Engineer: The target is a thioredoxin domain-containing protein, and the site mixes exposed hydrophobic side chains, arginines and open loop backbone. How does an antibody Fv bury the greasy parts without leaving polar groups unpartnered?

The target sequence: MKKMTLLSANWCGPCGVIKENIVRNEYEVEVIDIDKDHQAAREFGIRGIPTLVVFDNDRPELITGTHNILNKMKEVSNAKTA

The starting design: VH: QVQLVQSGAEVKKPGSSVKVSCKASGGSISDGPISWVRQAPGQGLEWMGWIIPEFDVANYAQKFQGRVIITADESSNTAYMELNSLKSEDTAVYYCAKTSDELYDSDDNGDIFAFDIWGQGTMVTVSS VL: DIVLTQTPLSLPVSLGDQASISCRSSQSLVGEFIILYIHWYLQKPGQSPKLLIYKVSNRASGVPDRFSGSGSGTDFTLKISRVEAEDLGVYFCSQSSNLGLVTFGAGTKLELK

Backbone model:
Amino acid sequence: MKKMTLLSANWCGPCGVIKENIVRNEYEVEVIDIDKDHQAAREFGIRGIPTLVVFDNDRPELITGTHNILNKMKEVSNAKTA
Amino acid sequence: QVQLVQSGAEVKKPGSSVKVSCKASGGSISDGPISWVRQAPGQGLEWMGWIIPEFDVANYAQKFQGRVIITADESSNTAYMELNSLKSEDTAVYYCAKTSDELYDSDDNGDIFAFDIWGQGTMVTVSS
Amino acid sequence: DIVLTQTPLSLPVSLGDQASISCRSSQSLVGEFIILYIHWYLQKPGQSPKLLIYKVSNRASGVPDRFSGSGSGTDFTLKISRVEAEDLGVYFCSQSSNLGLVTFGAGTKLELK
Repeated sequence: MKKMTLLSANWCGPCGVIKENIVRNEYEVEVIDIDKDHQAAREFGIRGIPTLVVFDNDRPELITGTHNILNKMKEVSNAKTA
Repeated sequence: QVQLVQSGAEVKKPGSSVKVSCKASGGSISDGPISWVRQAPGQGLEWMGWIIPEFDVANYAQKFQGRVIITADESSNTAYMELNSLKSEDTAVYYCAKTSDELYDSDDNGDIFAFDIWGQGTMVTVSS
Repeated sequence: DIVLTQTPLSLPVSLGDQASISCRSSQSLVGEFIILYIHWYLQKPGQSPKLLIYKVSNRASGVPDRFSGSGSGTDFTLKISRVEAEDLGVYFCSQSSNLGLVTFGAGTKLELK
């Protein structure tokens, strides 16, 4: 089962947009604030925020770009309800 | 290729609102973000915000936060920009703009915002 | 906030000249989690802006190879190897970032002497 984690910060406008989308659609997404847990962000090897990490057993897939992240969250969430 | 066609020029009084439309053809308004950019006479370009119509989410420049509302109607393939509490300094040409899919196929992180598709512009004049 | 400073604000040329336009970002912070790109536009009188260069150095479709972009850090340059009459107008640099923000420089007017 795929697990989704959003790496974000409070000063990041698109991060806020994505968080609102998560709440609106009741998606199962863990949200990490990089200012509070900077080490976790480094462990995922991200270059920038927002980044969605999709973990499917073996290796995390990193999705960047607001539109790409919104699409991926919808895709993963729809597959869970099938 | 996507083309963007905007509504006509408007003359407004201070304190009123304006709503400019941006209709897409040759593609869907929902294929990625649409931005609004304005240009006062003899001045530079000023980004106002974007919308991702498919998800009904918008992001605004801090200067316009609270005064601008960007929306889209997928059924009419049209985006809108509404600017409230108009002042004389809001006199400008207002453009809608997009990044084409051809630029998105690069190896960037997907949020490039290099505008290669522009509407023709809508002149909004605010005068007492 | 990111401020883009373009120099010069006016660039008088003769046709056939080489022209060079500078764009300097006030943002010295390339944060560990911030990715920023510079783009260049040409706006001719009465027209919408036209994308010339994206992501520092990539020419947009249909842009002649006499246009080139370069730079890194906070300093970016647009060069025109041989100015033609169709190149006259106002050039804007722009930045965009993974934070979904876009800003523009004040513009450089390329005009005949």

Analyst: A structure prediction model supplies every structure and binding effect here; none is a laboratory measurement. Numbering runs sequentially along each chain. H: and L: mark the antibody's heavy and light chains, and unprefixed residues are the target's.

Engineer: The first trial is H:S30I/L:I35V/L:N98K. H:S30 in CDR-H1 grazes H67, L:I35 in CDR-L1 rests against R47, and L:N98 in CDR-L3 hydrogen-bonds to the I49 backbone. Does this enhance predicted binding?

Analyst: No, it greatly reduces predicted binding. The isoleucine finds no steady partner, the shorter valine hardly reaches R47, and the lysine only brushes the target. Thinner contact probably hurts, though no single swap can be blamed.

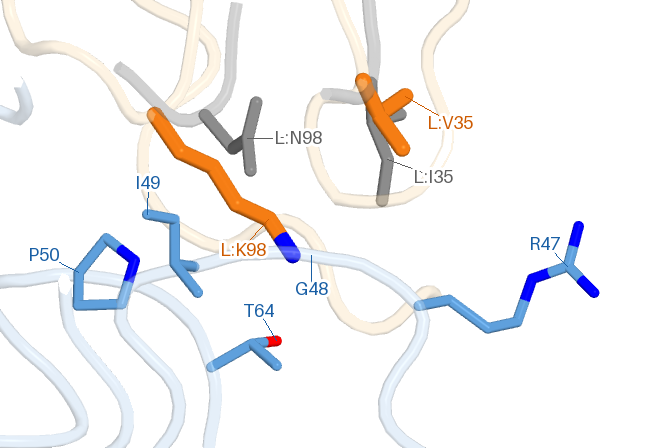
L:N98K and L:I35V beside R47, I49 and T64, with old side chains gray, new ones orange and target residues blue. Each close-up shows one of several predicted models, with close polar atoms joined by dashes; the text follows the consensus of the predictions, so the two can differ.

Engineer: Take H:S106P/H:N109D/L:L99V. In CDR-H3, H:S106 has no steady contact and H:N109 pairs backbones with G65. L:L99 in CDR-L3 lies against W11 and C12. Is this a stronger predicted binder?

Analyst: Yes, stronger, and it becomes the working design. The proline grazes T64, the aspartate makes a backbone hydrogen bond with T64, and the valine adds I49 to W11 and C12. A compact hydrophobic residue may fit there more snugly, but the swaps share the credit.

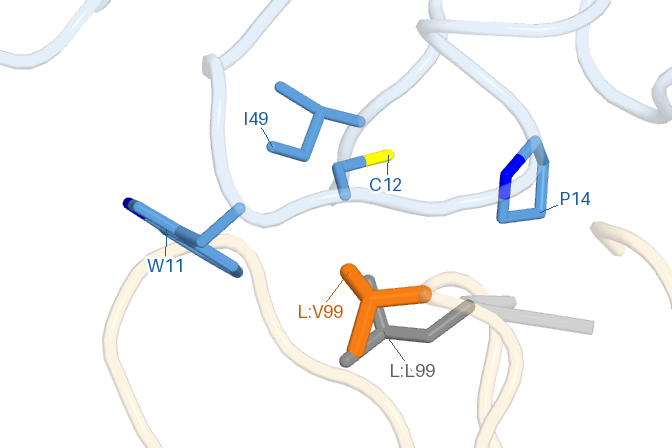
L:L99V with W11, C12, P14 and I49.

Engineer: Consider H:I52F/H:F55P/L:N98Q. In CDR-H2, H:I52 touches T66, H67 and L70, while H:F55 covers H67, L70, N71 and K74 and makes a backbone hydrogen bond with R24. L:N98 bonds to I49. Does the modelled complex tighten or loosen?

Analyst: It loosens greatly. The glutamine keeps the I49 bond, but both new heavy-chain residues lie against V17 instead, and H:E54 loses its bond to H67. Leaving the H67 helix is the likely cost.

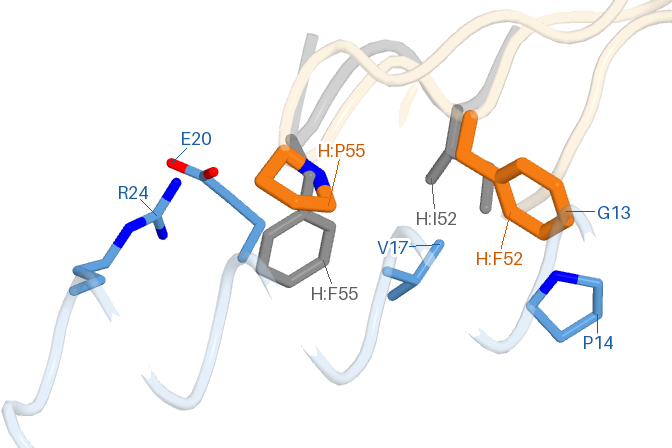
H:F55P and H:I52F near V17, E20 and R24, with the old binder laid onto the new pose.

Engineer: Now H:G32S/L:F33Y/L:N98R. H:G32 in CDR-H1 skims H67. L:F33 in CDR-L1 nestles among I34, A41, R42, I46 and G48, pairing backbones with I49, to which L:N98 also bonds. Is predicted binding better?

Analyst: No, far worse. The serine has no steady contact, and the arginine trades the I49 bond for W11. The tyrosine keeps the backbone pairing but loses R42 and G48, and L:E32 loses its salt bridge to R42. A hydroxyl may sit poorly in this largely nonpolar pocket.

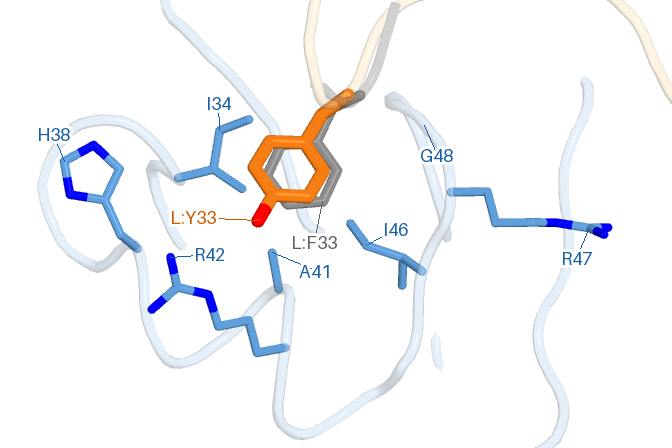
L:F33Y with I34, A41, R42 and I46.

Engineer: In H:W50Y/L:I34W/L:N98Y, the original H:W50 in CDR-H2 covers P14 and T66, L:I34 in CDR-L1 touches W11, and L:N98 bonds to I49. How would you classify the predicted effect on affinity?

Analyst: Strongly affinity-reducing. H:Y50 only grazes P14 and T66, L:W34 pairs backbones with R47, and L:Y98 meets G48. L:V99 also loses C12 and I49, so reduced hydrophobic burial is a plausible cause.

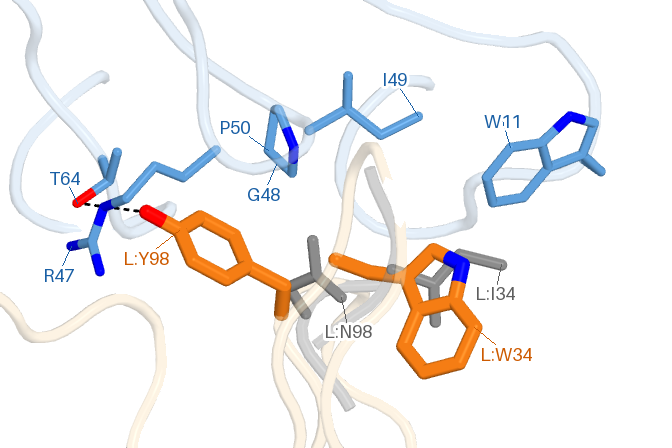
L:N98Y and L:I34W with W11, R47, G48 and I49.

Engineer: Next is H:N59F/L:F33N/L:N98L. H:N59 in CDR-H2 touches G13 and V17, L:F33 fills its pocket, and L:N98 bonds to I49. Could this weaken the modelled interaction?

Analyst: Yes, it likely weakens it a great deal. The new phenylalanine meets G13 and P14, but L:N33 and L:L98 make only glancing contacts, and neither keeps a bond to I49. A small polar amide probably cannot replace the ring against I34 and I46.

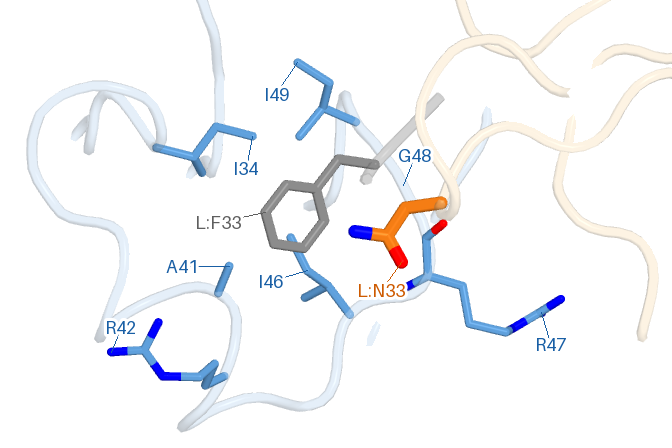
L:F33N with I34, A41, I46 and I49.

Engineer: What about H:D111T/L:G100E? H:D111 in CDR-H3 lies against G65 and T66, hydrogen-bonding to both the backbone and side chain of T66. L:G100 in CDR-L3 skims P14. Does it enhance predicted binding?

Analyst: No, it reduces it. Neither new residue holds a steady contact, and the pose shifts, with H:D107 bonding to T64 and N68 while H:I52 leaves H67 and L70. The carboxylate's grip on T66 may help position the heavy chain.

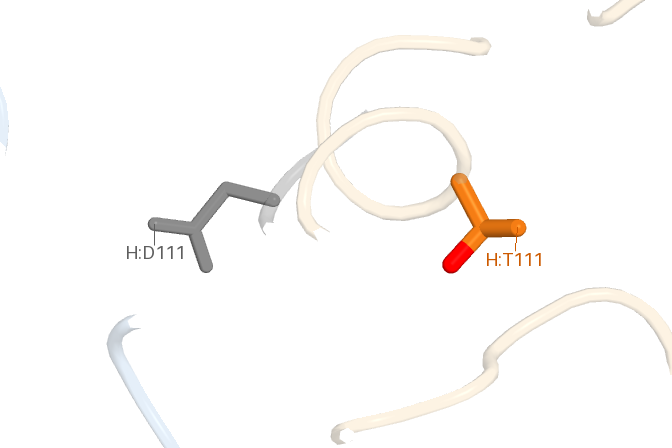
H:D111T, with the old binder laid onto the new pose and no target residue close enough to draw.

Engineer: H:S30G/L:G100S changes residues that just brush H67 and P14, respectively. Is it a stronger predicted binder?

Analyst: No, it is expected to bind about as well, so the working design stays. H:G30 still grazes H67, and L:S100 has no steady contact. These marginal positions seem to tolerate small residues.

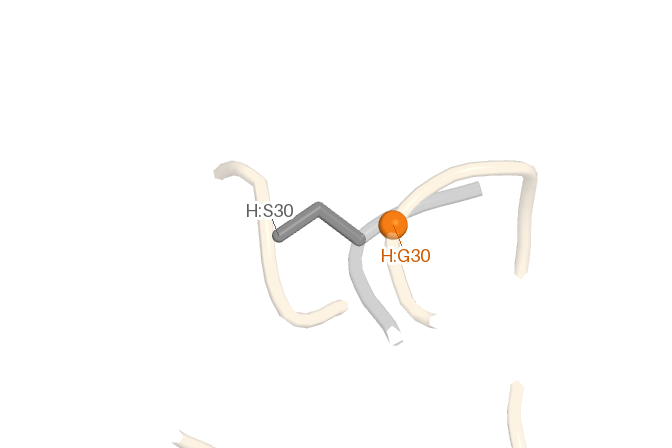
H:S30G, with no target residue close enough to draw.

Engineer: H:P33H/H:F113L/L:G31Q alters CDR-H1, CDR-H3 and CDR-L1 at positions without steady target contact. Does the modelled complex tighten or loosen?

Analyst: It tightens, and all three swaps join the working design. The new residues make no steady contact either, while H:I52 loses L70 and L:F33 loses R42. The contacts don't explain the gain; altered loop shape is one possibility.

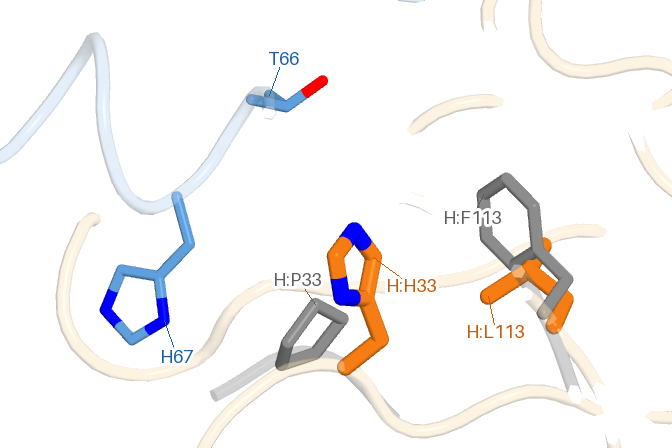
H:P33H and H:F113L with T66 and H67.

Engineer: Then L:I34W/L:V99Q. L:I34 touches W11, and L:V99 sits against W11, C12 and I49. Is predicted binding better?

Analyst: No, far worse. The tryptophan keeps W11, and the glutamine keeps W11 and C12 while hydrogen-bonding to the I49 backbone. However, L:I35 loses R47, H:D111 loses G65 and H:N59 loses G13. The larger side chains may disturb the surrounding fit.

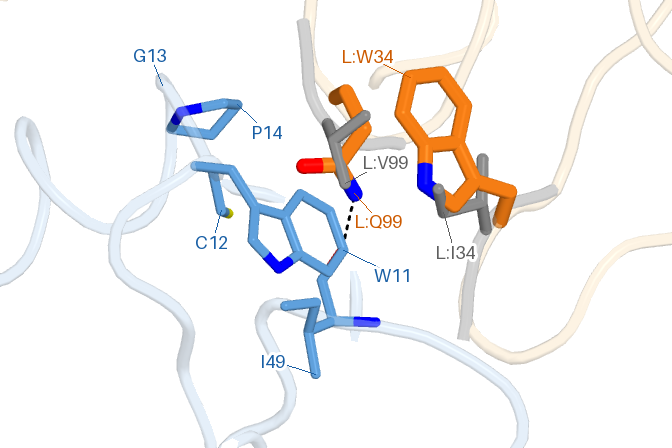
L:V99Q and L:I34W with W11, C12 and I49.

Engineer: Take H:D109E/L:V99W. H:D109 now only skims T64 and G65, and L:V99 touches W11, C12 and I49. Is the prediction affinity-enhancing, affinity-reducing or neutral?

Analyst: Affinity-reducing. The longer glutamate reaches R47 and forms a salt bridge, but the tryptophan keeps only W11 and C12. Like leucine and glutamine, it lacks valine's packing against I49, which suggests that this spot suits a compact side chain.

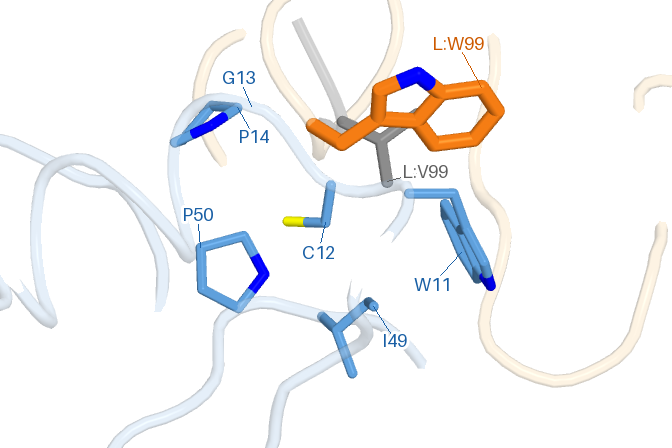
L:V99W with W11, C12, P14 and I49.

Engineer: Consider H:F55A/L:I35M/L:G100N. H:F55 covers H67, L70 and N71, with a backbone bond to R24. L:I35 leans on R47, and L:G100 skims P14. Could this weaken the modelled interaction?

Analyst: Yes, it likely weakens it severely. The alanine retains only L70, the methionine meets G48 instead of R47, and the asparagine has no steady partner. H:E54 also loses its H67 bond. A methyl group probably covers too little of the helix face.

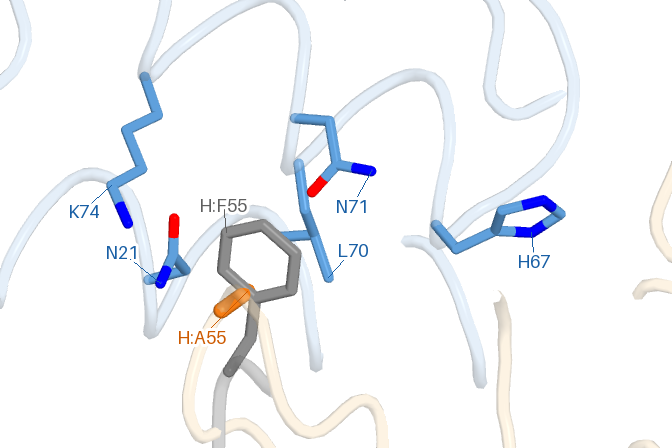
H:F55A with H67, L70, N71 and K74.

Engineer: In H:I52A/H:D109E, the existing isoleucine touches T66 and H67, and the aspartate grazes T64 and G65. Does this enhance predicted binding?

Analyst: No, it reduces it. The alanine has no steady contact, while the glutamate again bridges to R47. That bridge has now accompanied two setbacks, perhaps because exposed ion pairs earn little in water, though the partner swaps could be responsible.

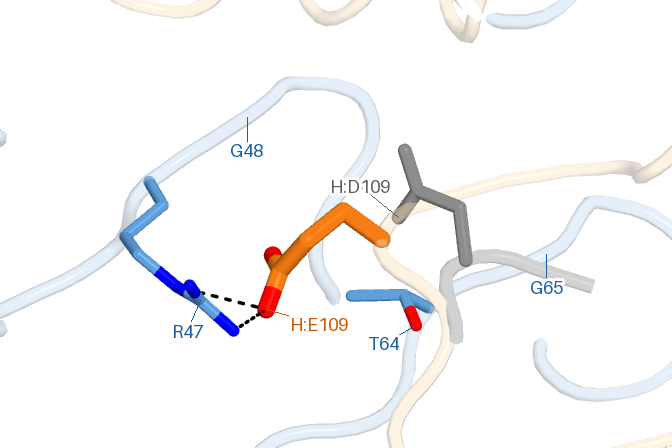
H:D109E with R47, G48, T64 and G65.

Engineer: L:N98W/L:L101P changes CDR-L3, where L:N98 bonds to the I49 backbone and L:L101 has no steady contact. Is it a stronger predicted binder?

Analyst: Yes, stronger, and it becomes the working design. The tryptophan gives up that bond but spreads over G48, I49 and T64. Backbone hydrogen bonds appear between H:G32 and H67, H:D108 and R47, and H:D109 and T64. The broad indole may cover this surface better than the earlier replacements, and the proline, which has no steady contact, may stiffen the loop. Their contributions can't be separated.

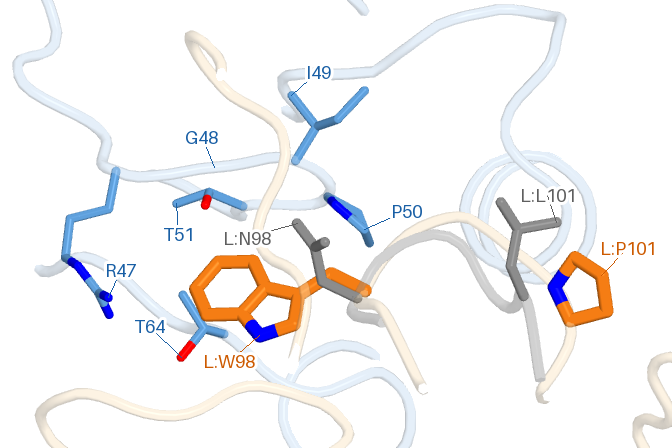
L:N98W and L:L101P with G48, I49, P50 and T64.

Engineer: Now H:F55Y/H:D109L/L:I35N. H:F55 covers H67, L70, N71 and K74, H:D109 makes its backbone bond with T64, and L:I35 leans on R47. Does the modelled complex tighten or loosen?

Analyst: It loosens greatly. The tyrosine keeps the helix contacts and adds hydrogen bonds to N71 and, through backbone, R24. The asparagine bonds to the R47 backbone. Yet the leucine only brushes R47 and T64, and H:D108 loses its R47 bond. Lost packing and weaker CDR-H3 attachment may outweigh the new bonds.

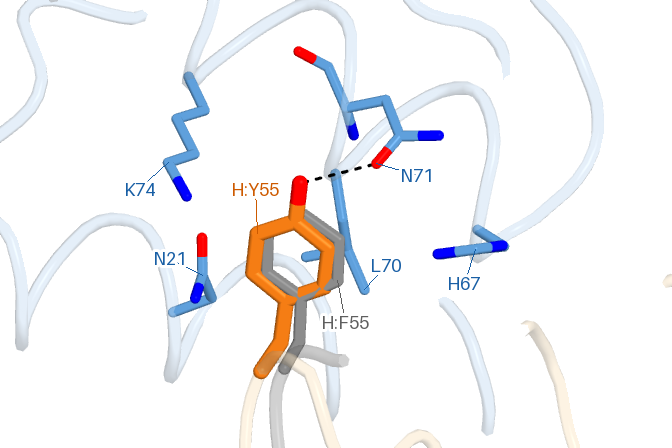
H:F55Y with H67, L70, N71 and K74.

Engineer: Take H:F55M/H:D108L/L:F33P. H:F55 covers the helix, H:D108 in CDR-H3 makes a backbone bond with R47, and L:F33 fills its pocket while pairing with I49. Is predicted binding better?

Analyst: No, far worse. The model cannot place the binder reliably, so any explanation is tentative. Both aromatic rings disappear together, and proline has no backbone NH to donate.

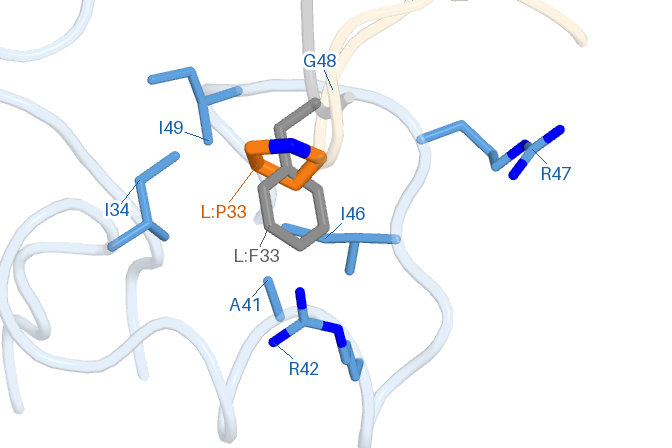
L:F33P with I34, A41, I46 and I49.

Engineer: Which design comes out best overall?

Analyst: The one carrying H:P33H/H:S106P/H:N109D/H:F113L/L:G31Q/L:N98W/L:L99V/L:L101P. Its predicted binding is far better than the starting design's, with a confidently modelled interface.

Its sequence: VH: QVQLVQSGAEVKKPGSSVKVSCKASGGSISDGHISWVRQAPGQGLEWMGWIIPEFDVANYAQKFQGRVIITADESSNTAYMELNSLKSEDTAVYYCAKTSDELYDPDDDGDILAFDIWGQGTMVTVSS VL: DIVLTQTPLSLPVSLGDQASISCRSSQSLVQEFIILYIHWYLQKPGQSPKLLIYKVSNRASGVPDRFSGSGSGTDFTLKISRVEAEDLGVYFCSQSSWVGPVTFGAGTKLELK

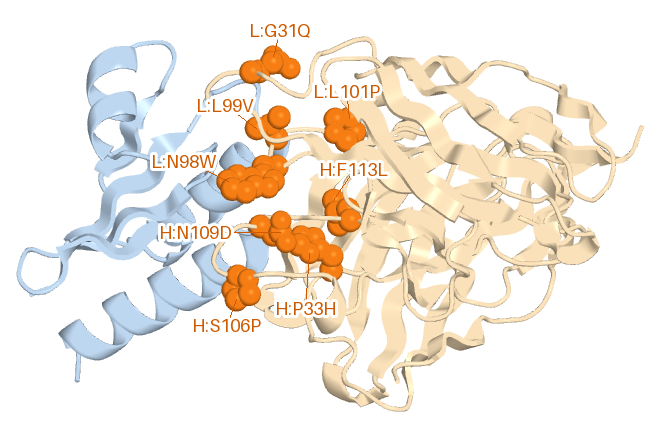
The whole final complex, with the target pale blue, the binder pale orange and side chains that differ from the start as orange spheres.

Engineer: So what does this target want from a binder?

Analyst: The predictions favor aromatic cover: phenylalanine at L:33 in the I34, A41 and I46 pocket, phenylalanine at H:55 on the H67 helix, tryptophan at H:50 over P14, V17 and T66, and tryptophan at L:98 across G48, I49 and T64. Between the rings they favor branched aliphatic residues, with valine at L:99 against W11, C12 and I49, and isoleucines at H:52, L:34 and L:35.

The favored polar contacts are H:D111 with T66, H:E54 with H67, L:E32 with H38 and R42, and backbone bonds from CDR-H3 to R47 and T64. The predictions discourage shrinking the rings, enlarging L:34 or L:99, and giving up packing for an extra hydrogen bond or salt bridge. Since every trial combines swaps, each single-position preference remains an inference.